# A helical minibinder against glycerate kinase

A tryptophan stands out from a largely hydrophobic helical stretch of the target, glycerate kinase from Rhodoferax sp. AJA081-3. The binding site follows this stretch past a histidine and a pair of methionines, and takes in a neighbouring acidic patch.

Target sequence: MAYRAYGWGGIALATGGLVMWVLMHMSRMLVVLRRTTQRPVGTVASAVMLHARLARGMALLQVLALTQALGQRVDDADTPPDHESYLWTDASQATVRCSFAHGKLVHWELQRP

Starting binder, 65 residues: MSKKEIALFIFDRMIRLLKYELEDAKEYAKDNPEDSEIVEVLIKGMEDFIKLFEELKKEVEKADD

Predicted complex (target, then binder):
Amino acid sequence: MAYRAYGWGGIALATGGLVMWVLMHMSRMLVVLRRTTQRPVGTVASAVMLHARLARGMALLQVLALTQALGQRVDDADTPPDHESYLWTDASQATVRCSFAHGKLVHWELQRP
Amino acid sequence: MSKKEIALFIFDRMIRLLKYELEDAKEYAKDNPEDSEIVEVLIKGMEDFIKLFEELKKEVEKADD
């Protein structure tokens, strides 16, 4: 135990950093979700505007801040475990399909009816 | 959304984020043996948080809304 005295400072930093990281992410989620519960699941105000505002590397929560609604989860049989796909549809029946890898947006595609 | 649905989404999202960071930390420890002792502490902490959030998610699923 005392043999590794310098390691206790590192343990404290790692633990404190991890706790702070968890609390920050949970706090961010609560703020975003409070706003995103106002709209039915899988809907968005404008699919064209959503597609135009999306950027590579956006987190799901950043996309939810734009859509103000949870996306419809769309999983293929071929979907890797570290990938997720979500679909939003607007009133004109245009859709945006967003694909995430490791929690970061890697592909988005607008489909018009 | 109900409070139950919000809680389940939060726990599921935290579990996914921790698993992504856990994979990155394991790769870092493998590639950087000189830092591996401190990173292994972080890995263990992340695994413990994942387990905690999985248990919390299960308890929320059982709860009346």

The binder's first helix lies along the target from Trp21 to Leu33 and reaches the acidic patch at target Asp82 and Glu84. Its second helix covers target residues from Arg4 to Met26. None of these binders has been made or assayed, so every structure and binding effect is a prediction. Each variant is built on the best design so far, the incumbent, and compared with it.

## Along the target's hydrophobic helix

What happens when binder Leu18, in the first helix, changes to Asn?

Prediction: Leu18 to Asn is expected to give a weaker binder. The leucine rests against target Trp21, and the variant has no reliable bound pose. A small polar amide is probably a poor partner for the broad indole ring.

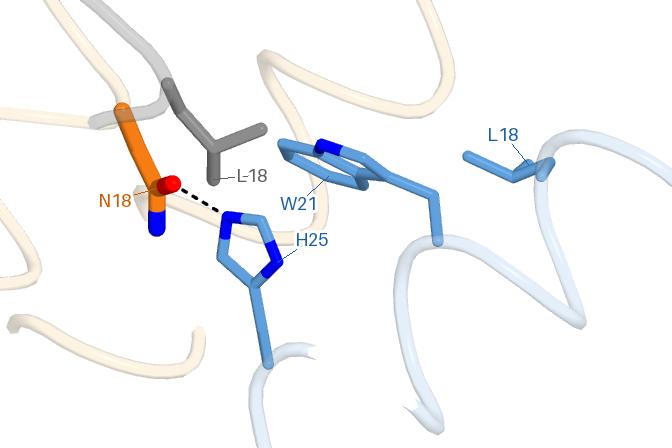
Binder Leu18 to Asn near target Leu18, Trp21 and His25, with the old side chain gray, the new one orange and target residues blue. Each close-up shows one of several predicted models, with close polar atoms joined by dashes; only those that persist from model to model count as bonds in the text.

How does Met14 to Asn, one turn earlier on that binder helix, fare?

Prediction: It comes out behind. The methionine nestles among target Trp21, Val22, His25, Met26 and Met29, and with asparagine the binder cannot be placed with confidence. This mostly nonpolar hollow seems to need a longer, greasier side chain.

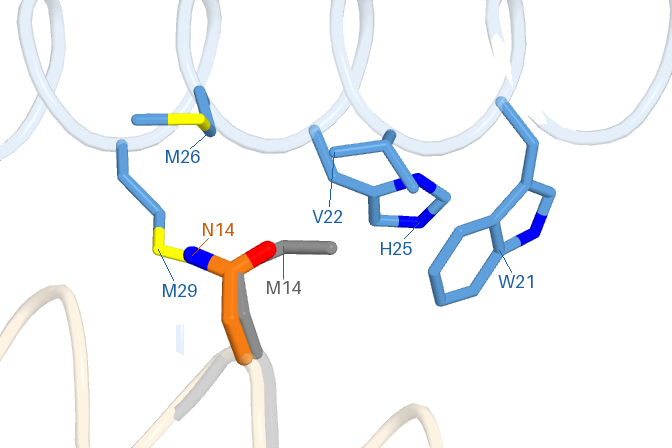
Binder Met14 to Asn amid target Trp21, Val22, His25, Met26 and Met29.

What does Ile6 to Val do in the binder's first helix?

Prediction: The variant is about level with the incumbent, which stays. Either side chain only grazes target Leu33, so the missing carbon apparently matters little.

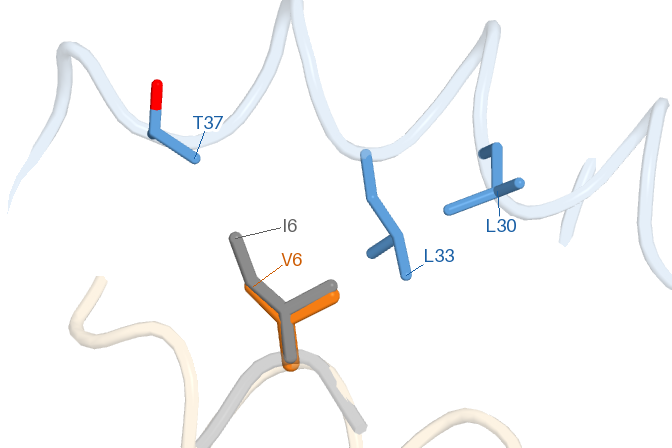
Binder Ile6 to Val near target Leu30, Leu33 and Thr37.

What follows from Met46 to Tyr in the binder's second helix?

Prediction: This variant is inferior by the score. The methionine lies against target Leu18, whereas the tyrosine version yields no dependable pose. A rigid, bulky ring may not fit where a flexible chain does.

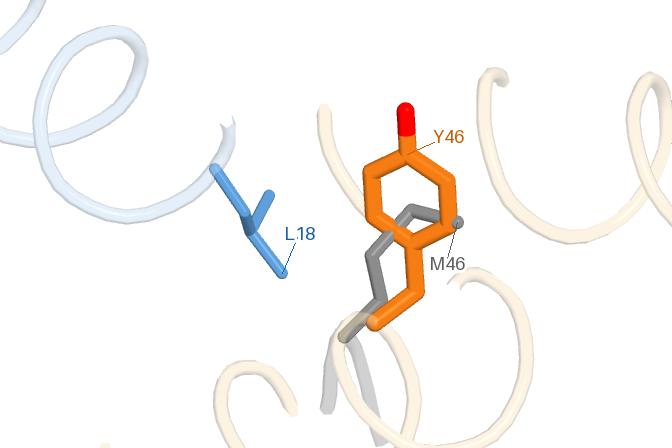
Binder Met46 to Tyr beside target Leu18.

How does Ile10 to Met, in the binder's first helix, compare?

Prediction: It is expected to be a stronger binder and becomes the incumbent. Methionine keeps the isoleucine's contacts with target Met29, Leu30 and Leu33 and adds Met26. Its longer, unbranched chain plausibly reaches further across this nonpolar surface.

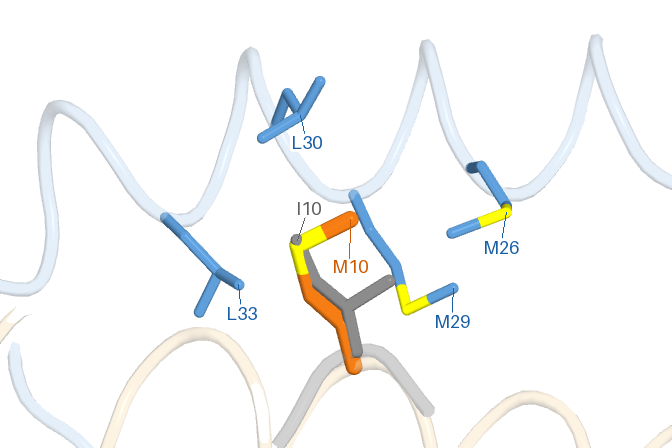
Binder Ile10 to Met with target Met26, Met29, Leu30 and Leu33.

What is the effect of Phe53 to Leu in the binder's second helix?

Prediction: The variant comes out far behind. The phenyl ring covers target Val22 and Met26, and without it no convincing complex emerges. Leucine is also hydrophobic, which suggests that the ring's size or flat shape matters.

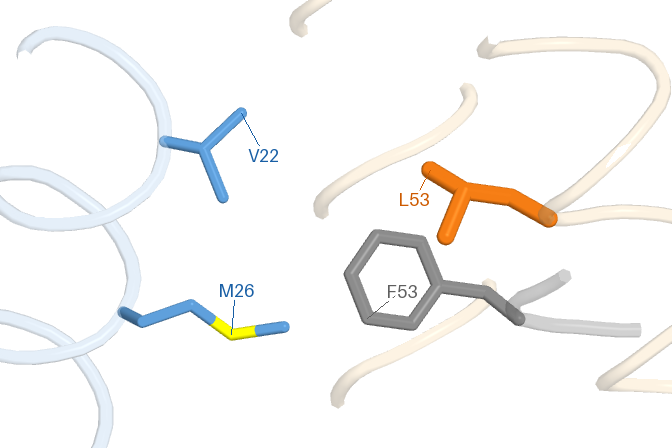
Binder Phe53 to Leu beside target Val22 and Met26.

What about Asp48 to Asn, on the same binder helix?

Prediction: Expected binding hardly changes, and Asp48 stays. Neither residue makes lasting contact with the target, which probably explains why the charge can go unmissed.

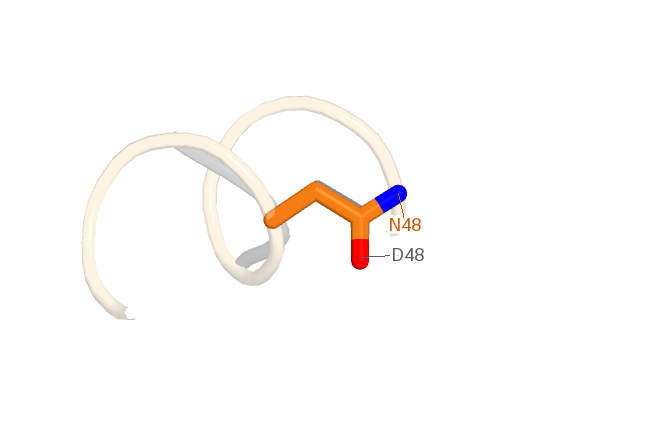
Binder Asp48 to Asn, with no target residue near enough to draw.

How does Ile38 to Leu, early in the binder's second helix, fare?

Prediction: It roughly ties by the score and is not kept. Isoleucine brushes target Tyr6, Gly10 and Ala14, while leucine settles against Gly10. The two isomers appear to cover this shallow surface about equally well.

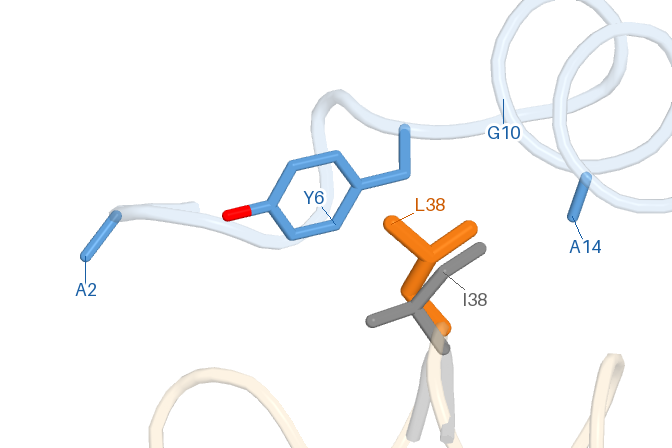
Binder Ile38 to Leu near target Tyr6, Gly10 and Ala14.

## The polar patch and the nonpolar surfaces beside it

What happens when binder Arg16 to Ile, Leu17 to Asp and Val60 to Ala come together?

Prediction: The combination is superior by the score, and all three mutations enter the incumbent. In the first helix, Asp17 still lies against target His25, as leucine does, and adds a hydrogen bond to it. Ile16 gives up the arginine's salt bridge to target Glu84, now only skimming that residue, but also removes a positive charge near target Arg73. Position 60, in the second helix, has no steady contact either way.

Elsewhere, binder Phe9, Met10 and Met14 lose their packing against target Leu60, Leu33 and Trp21, respectively. The hydrogen bond and the relief of repulsion may outweigh the losses, but no single mutation can be credited.

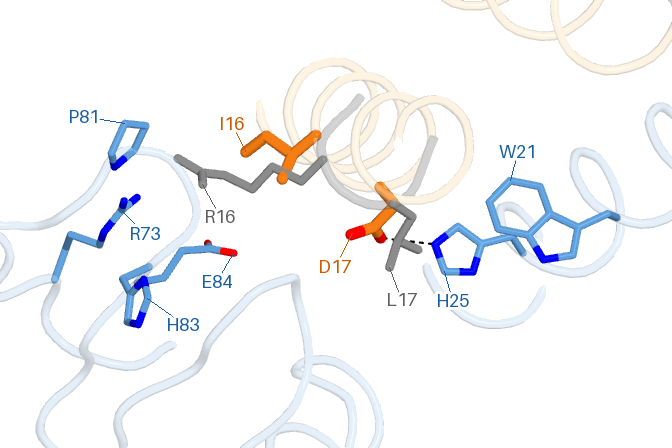
Binder Arg16 to Ile and Leu17 to Asp with target Trp21, His25, Arg73 and Glu84.

What does Leu42 to Phe do in the binder's second helix?

Prediction: It comes out about even, so leucine remains. The ring keeps the contact with target Ala14 and extends to target Leu18, yet the extra contact brings no clear predicted benefit.

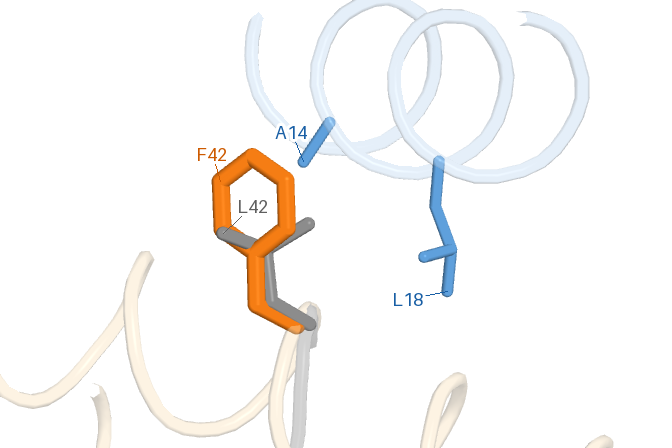
Binder Leu42 to Phe beside target Ala14 and Leu18.

How does the binder respond to Phe9 to Asn, Tyr20 to Phe and Phe49 to Met together?

Prediction: It is expected to be a far weaker binder. In the incumbent, Phe9 sits against target Leu33 and Leu70, and Phe49 against target Leu18, Val19 and Val22. Binder Tyr20 forms hydrogen bonds with target Glu84 and His102. The variant has no trustworthy pose. Removing two hydrophobic rings and a hydroxyl could all contribute, in unknown shares.

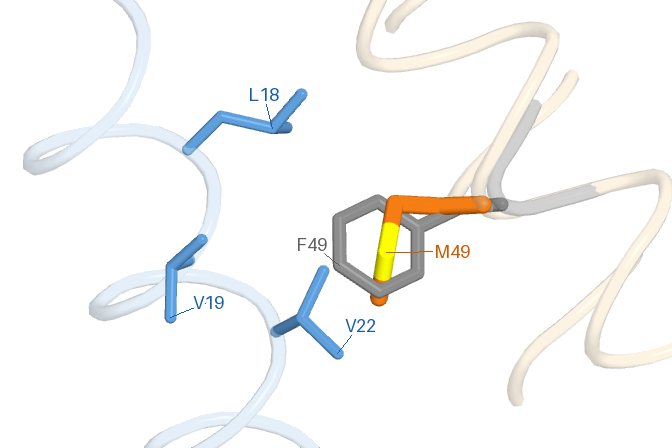
Binder Phe49 to Met, laid onto the earlier design's pose, near target Leu18, Val19 and Val22.

What comes of combining binder Met14 to Thr, Asp24 to Ser and Leu42 to Trp?

Prediction: The result is far inferior by the score. The shorter Thr14 holds target His25 and Met26 but loses Val22 and Met29, and Ser24 drops the aspartate's hydrogen bond to target His102. Trp42 spreads from target Ala14 onto Gly17 and Leu18, while binder Met10 regains target Leu33. The losses may outweigh these gains, or the tryptophan may be too bulky; this variant cannot separate the causes.

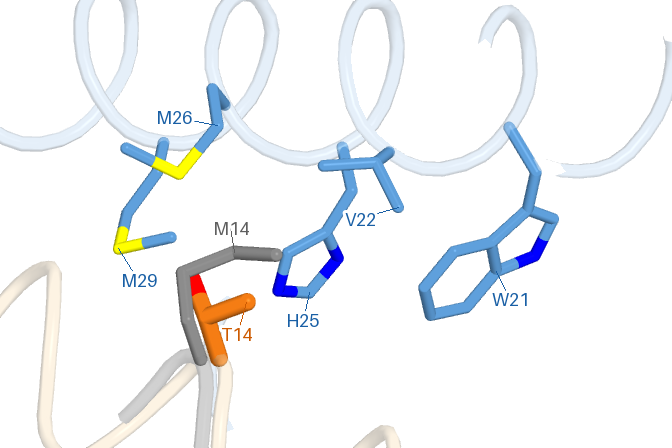
Binder Met14 to Thr amid target Trp21, Val22, His25, Met26 and Met29.

What is the effect of Phe9 to Ile in the binder's first helix?

Prediction: It comes out ahead and takes over as incumbent. Isoleucine keeps the contact with target Leu33 and lets go of Leu70. A compact hydrophobic residue may fit more comfortably, but the contacts alone do not explain the gain.

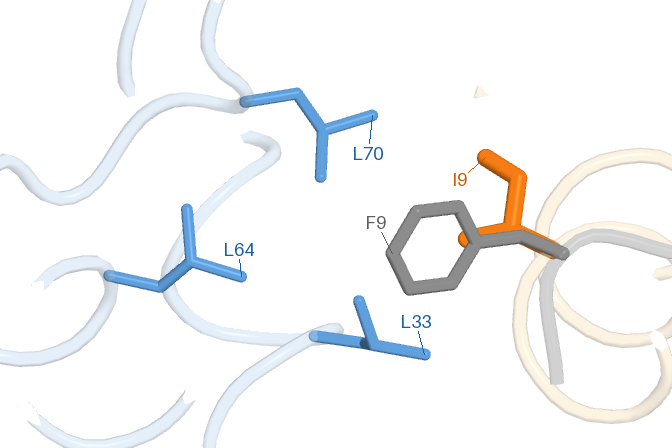
Binder Phe9 to Ile near target Leu33, Leu64 and Leu70.

How does binder Leu42 to Phe fare with Ile9 in place?

Prediction: Again it is about level by the score and is set aside. As before, phenylalanine touches target Leu18 as well as Ala14, so leucine appears sufficient in either background.

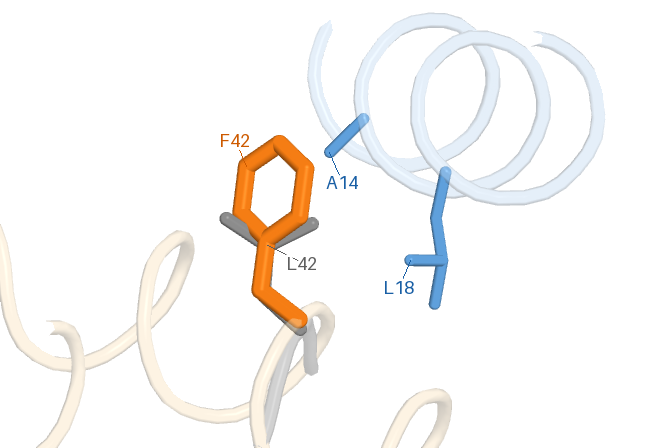
Binder Leu42 to Phe with target Ala14 and Leu18.

What follows from Tyr20 to Asn in the binder's first helix?

Prediction: A much weaker binder is expected. The tyrosine lies against target Asp82, His102 and Gly103, with a hydrogen bond to Glu84 and a backbone hydrogen bond to His102. Asparagine retains only target His102, touching it and bonding to its backbone. Binder Asp24 loses its hydrogen bond to that histidine, and binder Glu23 loses its packing there, though it also escapes the like charge of target Asp82. The large polar ring seems to anchor this whole region.

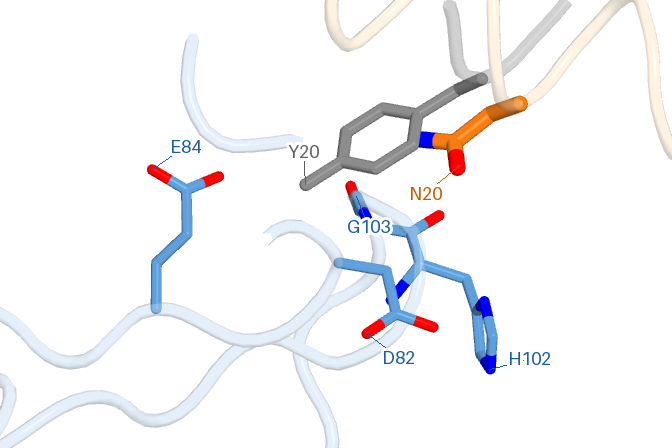
Binder Tyr20 to Asn with target Asp82, Glu84, His102 and Gly103.

## Toward the target's amino terminus

What happens with binder Asp17 to Gly, Glu37 to Arg and Leu42 to Ile together?

Prediction: This variant falls far behind. In the incumbent, Asp17 hydrogen-bonds to target His25, Glu37 lightly touches target Met1 and Tyr3, and Leu42 meets target Ala14. The variant's placement is too uncertain to read contacts from. Glycine cannot make the side-chain bond and may loosen the helix, arginine may repel target Arg4, and isoleucine may fit differently, but none is tested alone.

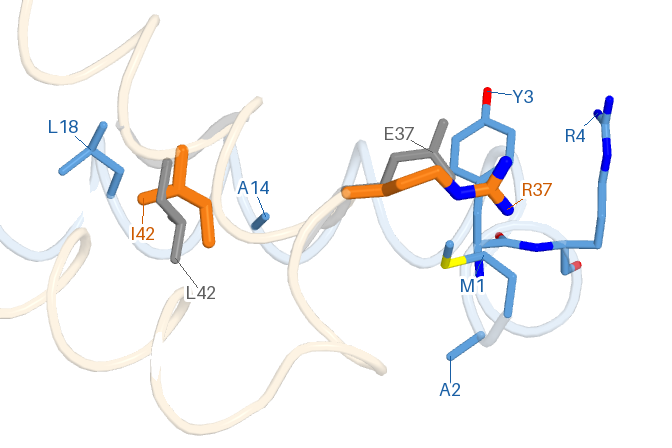
Binder Glu37 to Arg and Leu42 to Ile, laid onto the earlier design's pose, near target Met1, Tyr3, Arg4, Ala14 and Leu18.

What does Glu37 to Asp do near the start of the binder's second helix?

Prediction: It is expected to bind about as well as the incumbent, which stays. Aspartate makes a salt bridge with target Arg4 in place of glancing contacts with target Met1 and Tyr3. At the edge of the interface, competition from water may leave such a pair little net value.

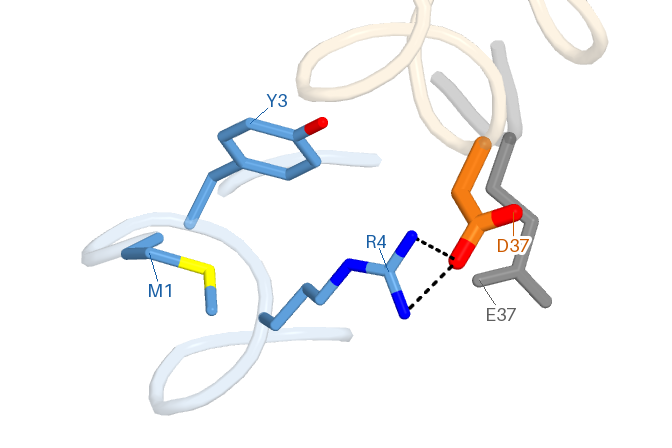
Binder Glu37 to Asp near target Met1, Tyr3 and Arg4.

## The whole interface

The best design carries Phe9 to Ile, Ile10 to Met, Arg16 to Ile, Leu17 to Asp and Val60 to Ala. It comes out far ahead of the starting binder in the prediction, and its interface is modelled with confidence.

Final binder: MSKKEIALIMFDRMIIDLKYELEDAKEYAKDNPEDSEIVEVLIKGMEDFIKLFEELKKEAEKADD

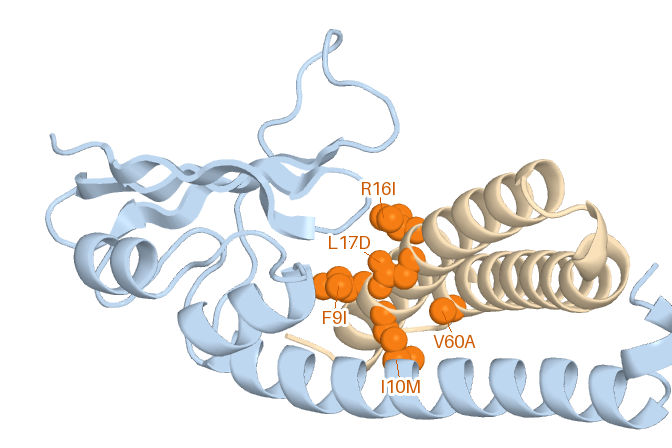
The final complex, with the target pale blue, the binder pale orange and side chains that differ from the start as orange spheres.

Along the target's helix, the predictions favor hydrophobic side chains of a suitable shape. On the binder's first helix, these are a compact Ile9 against target Leu33, long and flexible Met10 and Met14 around target Met26 and Met29, and Leu18 on target Trp21. On the second, they are a flexible Met46 on target Leu18 and an aromatic Phe53 over target Val22 and Met26. Binder Phe49 joins this surface, although it is never changed alone.

At the polar patch, the predictions favor binder Tyr20, which combines ring packing with hydrogen bonds. The best model also pairs binder Arg13 with target Glu84, binder Asp17 with target His25 and binder Asp24 with target His102, and has an uncharged residue at binder position 16. The separate worth of each of these is unresolved.

The changes to avoid, by these predictions, are small polar residues at binder positions 14, 18 and 20, tyrosine at 46, and leucine in place of the ring at 53. Conservative swaps at 6, 37, 38, 42 and 48 make little predicted difference, even when they add a contact.